# A Two-Helix Binder on a Phage Connector Protein, Change by Change

The surface covered here is a mixed one. Part of it is a strand region rich in phenylalanine, with a methionine and an acidic residue among the aromatics. Beside it runs a helix whose exposed face is mostly small or greasy. Near the end of the chain, an aspartate and a tyrosine add charge and a polar ring. The target is a phage gp6-like head-tail connector protein from Treponema, and the binder is a 64-residue miniprotein built around two helices joined by a loop.

Target sequence: MIITIEDLQKFTQIYPDDNETQQDLFIQAANDIVCNYLRYNPEEKEYNIFVNGNGTNEIEINYKPITEIKEIKINNETINIDNIAFMDNFIFYKDSNTFPKGNKNINIIFKAGYKIVPAIIKLTTLRIAGILQTENNNNIGISSKSFQDSGTRTFVNTTNFDKYLLPISDYRIK

Starting binder sequence: SFGITEEELNRKHAIILALRRRAQRQFRANPGSEALRRAYERSVRVLEAFEDFLEAYYIERARQ

Here is the predicted structure of the unmutated complex.
């Protein structure tokens, strides 16, 4: 999880006695929205994957940022990691070497993700979780009735999180 | 607002992001270059420091 229940409570200043389980749901939903937008999990993990060689000196994976390459096998042969560079979600084979074309012929064991998730990603997640909590709180129900009673209806489409996601667009895989 | 508008803050953020993207493209074009790797890593550190400031700025705004 990008944020904790404690993070959300401090950010919103909402400390519900009987809604802590619902705050977990809002945190999970915000986490899923942000991870879906980024197209990767921003928290650091170790991975073991198989990918296709493409006949070029670089391959792109759906994990970001790569922090360590532990091992690469090409057609079941371990290669010298000194000949490998990486940056972001790209892996390079140096000195005019290439990753031979194949189907799942490249095995990569690596770490990717942030040990400390960037502050802007955490902030985005907090803002989204806070909006979700506001829309689904019992107080939202009361506020909706108040709008109806006044005879004025303003529908705010809070499911559109684009303006909150825009600041982290550079962190996306695409 | 410690003497900076949100607009100016966002403009500075965009510049730092652009510098990181340029360093990224340069290193991707020559991934054997240790100098370009270091330049990319410096641009990431600059971005991270600025984004710590952004978090503090927006948290303070949320409490007003």
């Amino acid at each position: 999880m990008i944020i904790t229940i404690e993070d959300l409570q401090k950010f919103t200043q909402i400390y519900p006695d009987d809604n802590e389980t619902q705050q977990d749901l809002f945190i999970q939903a915000a986490n899923d929205i942000v991870c879906n937008y980024l197209r990767y999990n921003p928290e650091e993990k170790e991975y073991n994957i198989f990918v296709n060689g493409n006949g070029t000196n670089e391959i792109e994976i759906n994990y970001k940022p790569i922090t360590e390459i532990k091992e690469i096998k090409i057609n079941n042969e371990t290669i010298n990691i000194d000949n490998i560079a990486f940056m972001d979600n790209f892996i390079f084979y140096k000195d005019s070497n290439t990753f031979p074309k194949g189907n799942k012929n490249i095995n990569i064991i690596f770490k990717a993700g942030y040990k400390i998730v960037p502050a802007i990603i955490k902030l985005t997640t907090l803002r989204i979780a806070g909006i979700l909590q506001t829309e689904n709180n019992n107080n939202i129900g009361i506020s909706s009735k108040s709008f109806q009673d006044s005879g004025t209806r303003t529908f705010v489409n809070t499911t559109n999180f684009d303006k909150y996601l825009l600041p982290i667009s550079d962190y996306r895989i695409k | 607002s410690f003497g900076i508008t949100e607009e100016e803050l966002n403009r500075k953020h965009a510049i730092i992001l652009a510098l990181r993207r340029r360093a990224q493209r340069q290193f991707r074009a020559n991934p054997g270059s240790e100098a370009l790797r270091r330049a990319y890593e410096r641009s990431v550190r600059v971005l991270e420091a600025f984004e710590d400031f952004l978090e503090a700025y927006y948290i303070e705004r949320a409490r007003q």

Every structure and every verdict on binding below is computed; none has been measured.

On the target, the strand region supplies Glu58, Met87, Phe90 and Phe92, with Asp88 in a loop beside them. The helix supplies Ala119, Ile120 and Leu123, and the late acidic and aromatic pair is Asp170 and Tyr171. The binder's first helix faces the strands and Asp170, while its second lies mainly along the target's helix. Each design is compared with the template, meaning the best binder so far.

## 1. E51H

Glu51 sits on the binder's second helix, where it packs against the target's Ile120 and Tyr171 and hydrogen-bonds to Tyr171. The change swaps its acid for a histidine ring.

Regarding the target, the E51H variant is predicted to be a worse binder than the template, which stays as it is. The model cannot place the complex with confidence, so any new contacts of His51 are unknown. One possible reason is the loss of the acid that hydrogen-bonds to Tyr171.

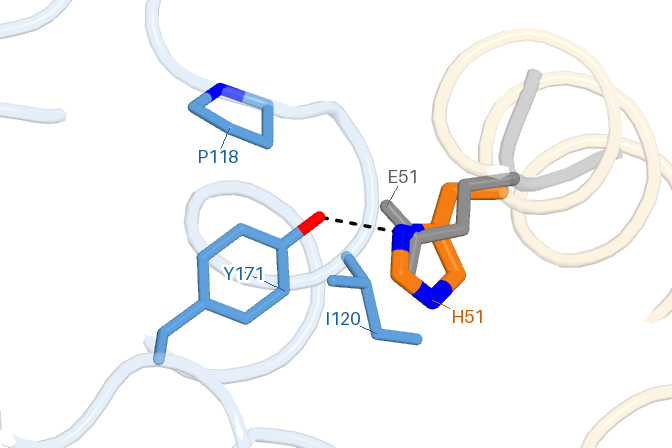
Close-up of E51H, with the old side chain in gray, the new one in orange, and the target's Pro118, Ile120 and Tyr171 in blue. In every panel, a dashed line is a polar contact in that particular model; the text goes by what most predictions agree on, which may be fewer bonds.

## 2. Q24E

Gln24, on the first helix, packs on the target's Met87 and hydrogen-bonds to Asp88. The change keeps the size of the side chain but makes it acidic.

Given Q24E, the model expects binding that is greatly diminished, and the template is kept. No reliable arrangement of the complex emerges. The likely reason is charge: a neutral amide can sit beside Asp88, whereas a glutamate would be repelled by it.

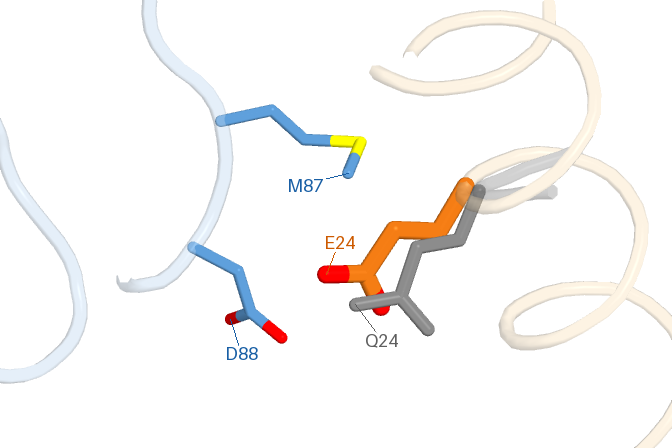
Q24E laid onto the earlier design's pose, with the target's Met87 and Asp88.

## 3. G32V

Gly32 lies in the loop between the helices and makes only marginal contact with the target's Lys94. The change gives this bare position a branched, greasy side chain.

Let's talk about G32V. It is predicted to hurt binding to the target badly, so the template does not change. The new interface cannot be read with confidence. Since Gly32 contributes little contact, the harm may come from the loop itself, because valine allows the chain far less freedom than glycine.

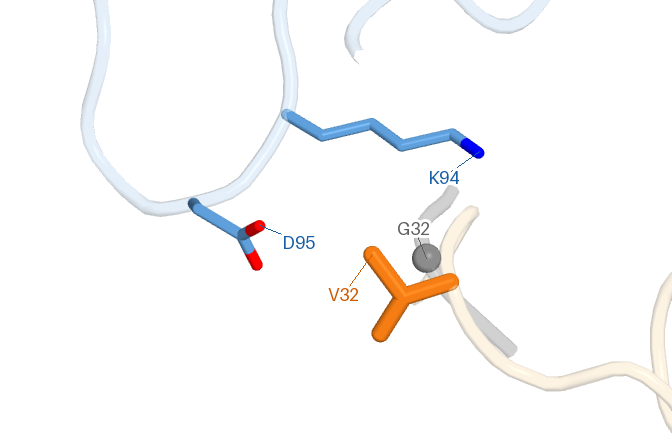
G32V laid onto the earlier design's pose, with the target's Lys94 and Asp95.

## 4. E55A

Glu55 is on the second helix, one turn beyond Glu51, and packs on the target's Ala119. The change trims it to a small, uncharged methyl group.

Upon E55A, the complex with the target is predicted to form more readily, and the change is carried into the template. Ala55 still packs on Ala119, even though Arg21 loses its packing on Asp170, and Ile59 and Ala62 lose theirs on Phe11. A small nonpolar residue probably suits Ala119 better than a charged one.

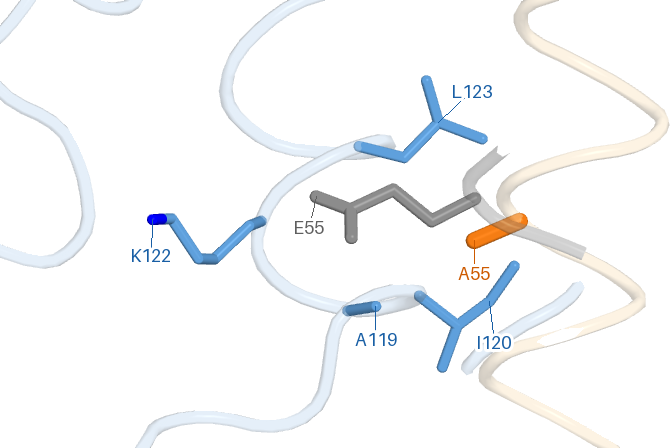
Close-up of E55A, with the target's Ala119, Ile120, Lys122 and Leu123.

## 5. N10D with E51H

Two changes arrive together. Asn10, on the first helix, has no steady contact with the target. Glu51 hydrogen-bonds to Tyr171 and packs on it.

The binder bearing N10D and E51H is expected to engage the target about as tightly as the template does, and the template stays. Asp10 also touches nothing steadily, while His51 packs on Ile120, Asp170 and Tyr171 and keeps a hydrogen bond to Tyr171. Elsewhere His13 gains a hydrogen bond to Asp170, but Arg20 and Arg21 lose their salt bridges with that same residue. These gains and losses may offset each other, and the pair cannot be separated.

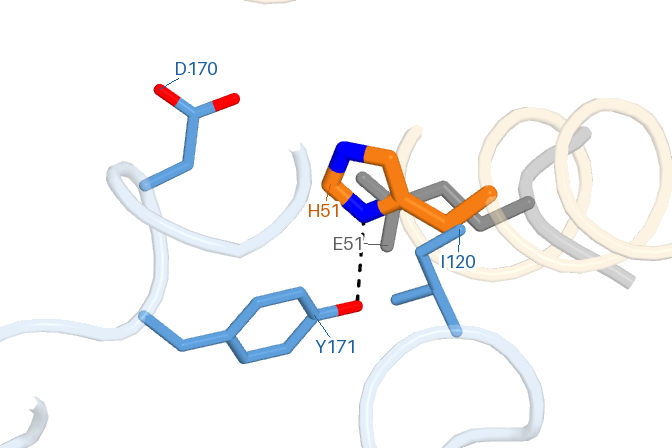
Close-up of E51H from the paired design, with the target's Ile120, Asp170 and Tyr171.

## 6. E51W

Position 51 is changed again, this time alone. The template's Glu51 still hydrogen-bonds to the target's Tyr171 and packs on it, and the change installs the largest side chain of all.

E51W / the target: strongly unfavorable, by prediction. The template keeps its glutamate. The modelled complex is too uncertain to show what Trp51 touches. Tryptophan lacks the acid and is much bulkier, and either difference could be the cause.

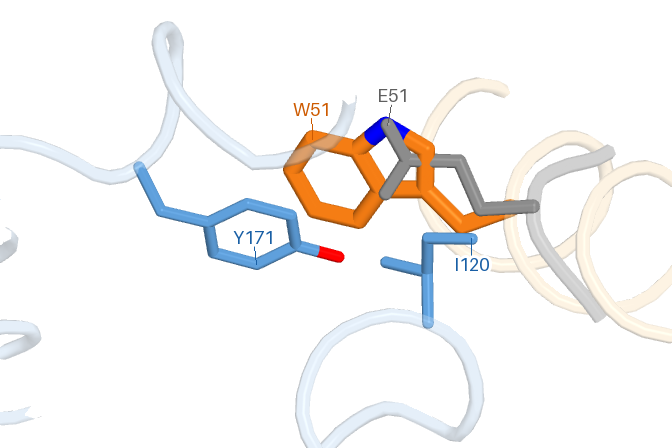
Close-up of E51W, with the target's Ile120 and Tyr171.

## 7. Y58K

Tyr58, further along the second helix, packs on the target's Leu123. The change replaces its aromatic ring with a flexible, positively charged chain.

Regarding the target, the Y58K variant is predicted to be a far worse binder than the template, which is retained. No trustworthy pose is available for Lys58. The probable reason is polarity, since a charged group is a poor partner for the greasy Leu123.

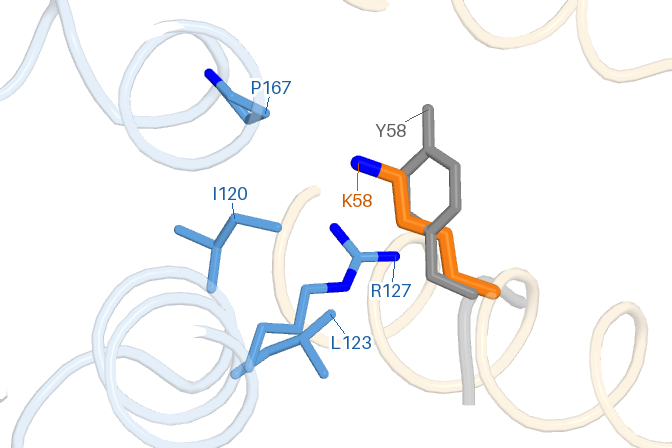
Y58K laid onto the earlier design's pose, with the target's Ile120, Leu123, Arg127 and Pro167.

## 8. A55T

Ala55, now part of the template, packs on the target's Ala119. The change adds a little bulk and a hydroxyl group.

Given A55T, the model expects binding that is roughly unaltered, and the template keeps its alanine. Thr55 packs on both Ala119 and Leu123, and Tyr40 gains a hydrogen bond to Asp88. The contacts look slightly richer, yet they do not explain why no advantage follows.

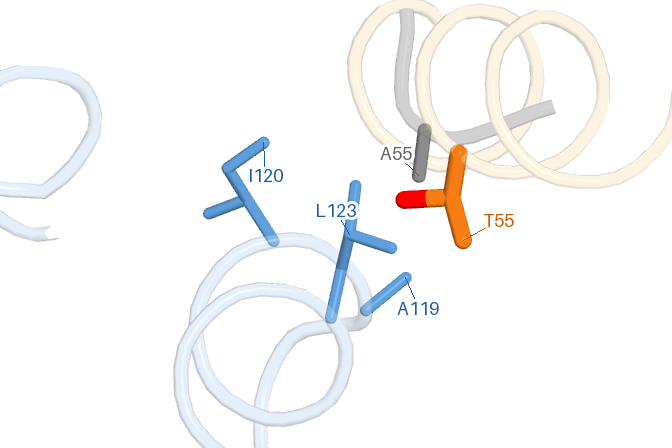
Close-up of A55T, with the target's Ala119, Ile120 and Leu123.

## 9. Y40F

Tyr40, near the start of the second helix, packs on the target's Met87. The change removes only its hydroxyl group and leaves the ring.

Let's talk about Y40F. It is predicted to hurt binding to the target severely, and the template stands. The model offers no dependable view of Phe40. The hydroxyl is all that is lost, so it presumably matters, although the template shows no hydrogen bond from it to the target.

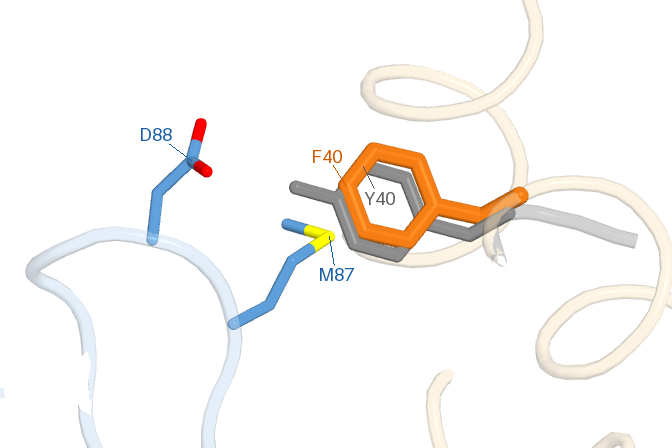
Close-up of Y40F, with the target's Met87 and Asp88.

## 10. P31F

Pro31, in the loop, packs on the target's Phe92. The change puts a large aromatic ring in place of the compact proline.

Upon P31F, the complex with the target is predicted to form less readily, and the template remains. Phe31 actually touches more of the target, packing on Ala85, Phe92 and Lys94. The contacts therefore do not explain the result, which shows that a wider footprint need not mean better predicted binding.

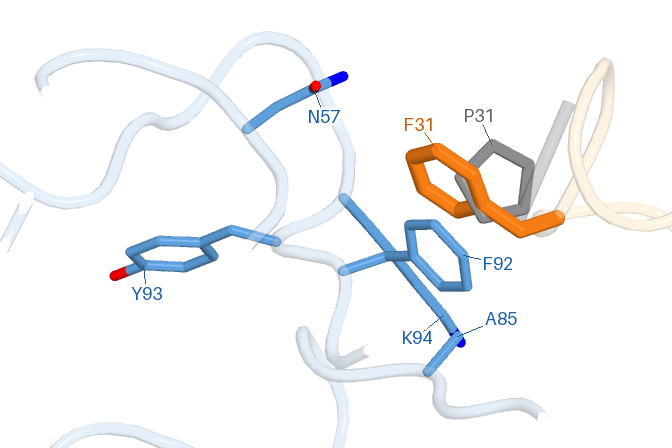
Close-up of P31F, with the target's Asn57, Ala85, Phe92, Tyr93 and Lys94.

## 11. R28I

Arg28, on the first helix, forms a salt bridge with the target's Glu58 and packs on Phe90 and Phe92. The change keeps a greasy side chain but drops the charge.

The binder bearing R28I is expected to engage the target far less tightly than the template does, so the arginine stays. The new pose is too unsure to interpret. Isoleucine could still meet the phenylalanines, but it cannot pair with Glu58, and that is the likely cost.

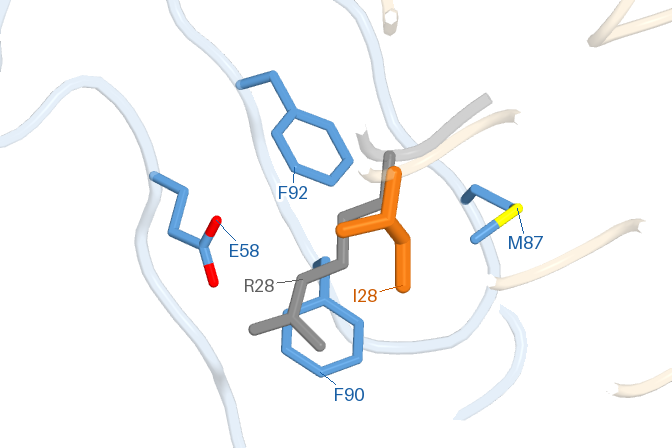
Close-up of R28I, with the target's Glu58, Met87, Phe90 and Phe92.

## 12. H13E with E51H

Two changes come together once more. His13, on the first helix, has no steady contact with the target. Glu51 again hydrogen-bonds to Tyr171 and packs on it.

H13E with E51H / the target: favorable, by prediction. Both changes enter the template. Glu13 makes no steady contact, while His51 packs on Ile120 and Tyr171 and hydrogen-bonds to Tyr171. Ala55 and Tyr58 also gain packing on Ile120, though Arg21 loses its salt bridge with Asp170. The added nonpolar packing may help, but no design here isolates either change.

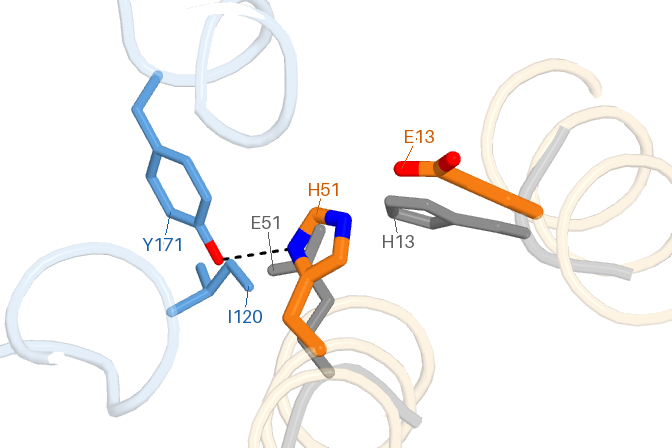
Close-up of H13E and E51H, with the target's Ile120 and Tyr171.

## 13. E48I

Glu48, on the second helix one turn before His51, grazes the target's Tyr114 and Tyr171 without settling on either. The change swaps its charge for a branched, greasy side chain.

Regarding the target, the E48I variant is predicted to be a better binder than the template, and the isoleucine is carried forward. Ile48 packs on Tyr114 and Pro118. Nearby, the side chain of Asp52 packs on Ala119 and hydrogen-bonds to its backbone, and Ala55 reaches Leu123. A nonpolar side chain probably suits this aromatic and proline surface better than an acid does.

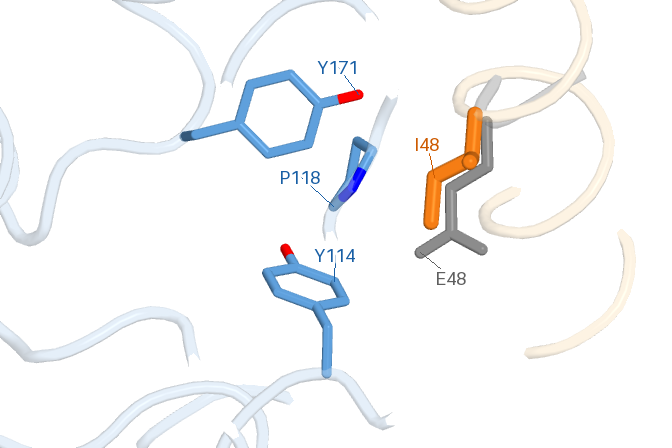
Close-up of E48I, with the target's Tyr114, Pro118 and Tyr171.

## 14. R20Q

Arg20, on the first helix, forms a salt bridge with the target's Asp170. The change leaves a polar side chain without a charge.

Given R20Q, the model expects binding that is diminished, and the template keeps Arg20. Gln20 makes no steady contact. Arg21 picks up a salt bridge with Asp170, but Glu13 now sits near that aspartate with the same charge, and Ala55 loses Leu123. Losing the positive charge at position 20 is the likeliest reason.

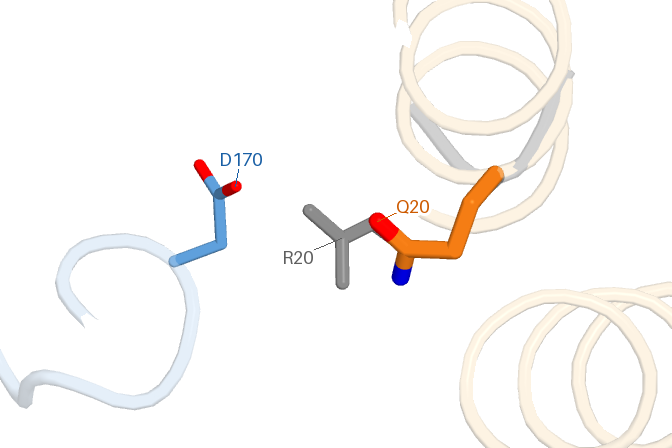
Close-up of R20Q, with the target's Asp170.

## 15. N30D

Asn30 lies in the loop and has no steady contact with the target. The change makes it acidic at almost the same size.

Let's talk about N30D. It is not predicted to change binding to the target noticeably, and the template stays as it is. Asp30 makes no steady contact either, which fits a position that plays little part in the interface.

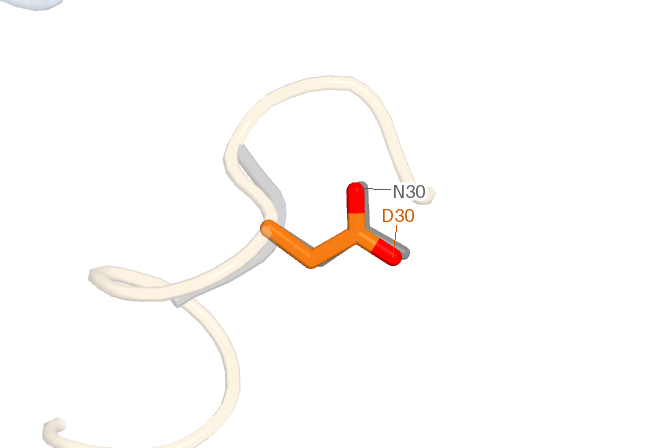
Close-up of N30D, where no target residue is close enough to be drawn.

## 16. L17Q with R20G

Both changes fall on the first helix. Leu17 packs on the target's Asp170, and Arg20 forms a salt bridge with the same residue.

Upon L17Q with R20G, the complex with the target is predicted to form far less readily, and the template is unchanged. Gln17 packs on Asp170 and hydrogen-bonds to it, but Gly20 touches nothing steadily, and Arg28 loses its packing on Met87. The missing salt bridge probably contributes, as R20Q suggests, but the share due to L17Q is unknown.

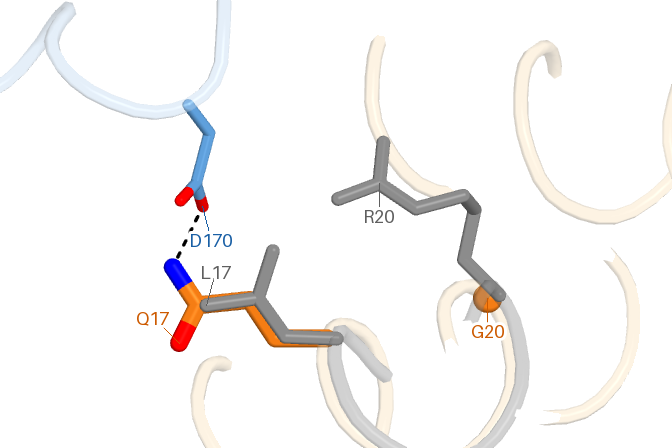
Close-up of L17Q and R20G, with the target's Asp170.

## 17. R28E with A55N

This design alters both helices. Arg28 forms a salt bridge with the target's Glu58 and packs on Met87, Phe90 and Phe92. Ala55 packs on Ala119, Ile120 and Leu123.

The binder bearing R28E and A55N is expected to engage the target far less tightly than the template does, and neither change is kept. The model settles on no convincing pose. Glu28 would bring a negative charge toward Glu58, a likely source of trouble, but the effect of A55N cannot be told apart.

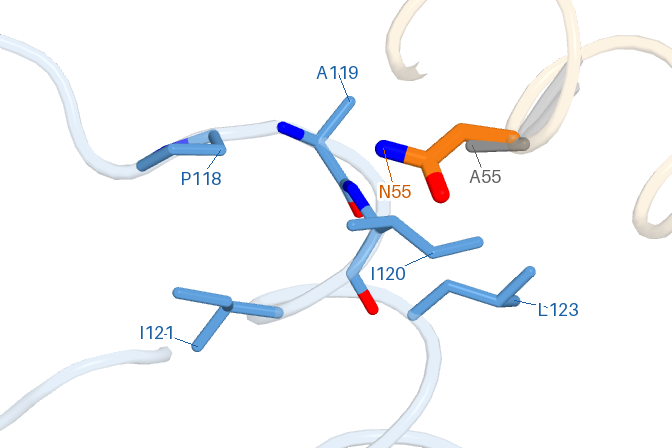
A55N laid onto the earlier design's pose, with the target's Pro118, Ala119, Ile120, Ile121 and Leu123.

## 18. Y58L with A62M

Both changes are on the second helix. Tyr58 packs on the target's Ile120 and Leu123, while Ala62 has no steady contact.

Y58L with A62M / the target: no clear effect, by prediction. The template is retained. Leu58 still packs on Leu123 but no longer on Ile120, while Met62 packs on Phe11. One nonpolar contact may make up for the other, though the pair leaves each separate effect open.

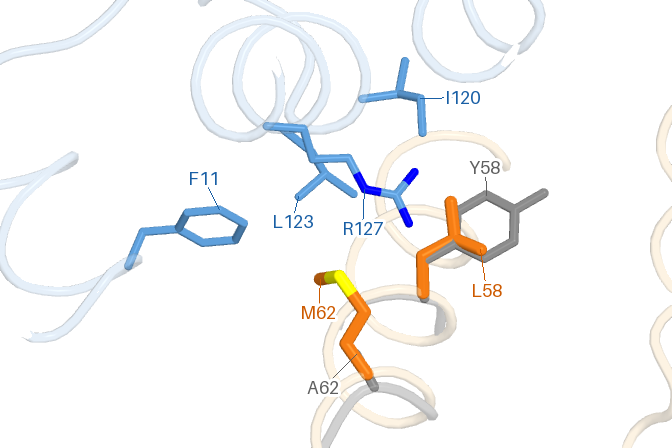
Close-up of Y58L and A62M, with the target's Phe11, Ile120, Leu123 and Arg127.

## The best design and what this target wants

The best design carries H13E, E48I, E51H and E55A, and it is predicted to bind far better than the starting binder.

Final binder sequence: SFGITEEELNRKEAIILALRRRAQRQFRANPGSEALRRAYERSVRVLIAFHDFLAAYYIERARQ

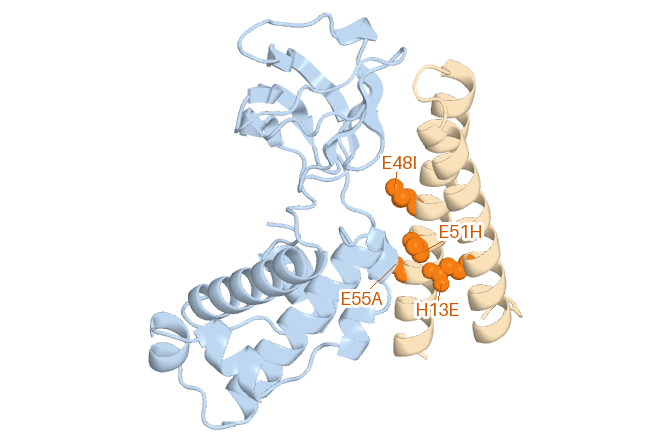
The whole final complex, with the target in pale blue, the binder in pale orange, and the side chains that differ from the start as orange spheres.

On the first helix, the predictions favor positive charge where the target is acidic: Arg20 for Asp170 and Arg28 for Glu58. Arg28 also lies across the aromatic strand surface, and a greasy replacement alone does not suffice there. Position 24 favors a neutral polar residue that can pack on Met87, because an acid there fares far worse near Asp88.

On the second helix, the predictions favor side chains matched to a largely nonpolar surface. Position 48 suits a greasy residue against Tyr114 and Pro118. Position 55 suits a small one against Ala119, with alanine and threonine about equal. Position 58 needs a side chain that can pack on Leu123. Tyrosine does this, leucine appears tolerable alongside A62M, and lysine is strongly disfavored. Tyr40 is best kept whole, hydroxyl included.

Position 51 depends on its surroundings. Histidine is predicted to be worse when introduced alone into the starting binder, neutral with N10D after E55A, and part of an improvement with H13E. Tryptophan is strongly disfavored there.

In the loop, Gly32 and Pro31 are best left alone, while position 30 tolerates an acid. The main things to avoid are acids facing Asp88 or Glu58, lost arginines, and the assumption that more contact always means better binding.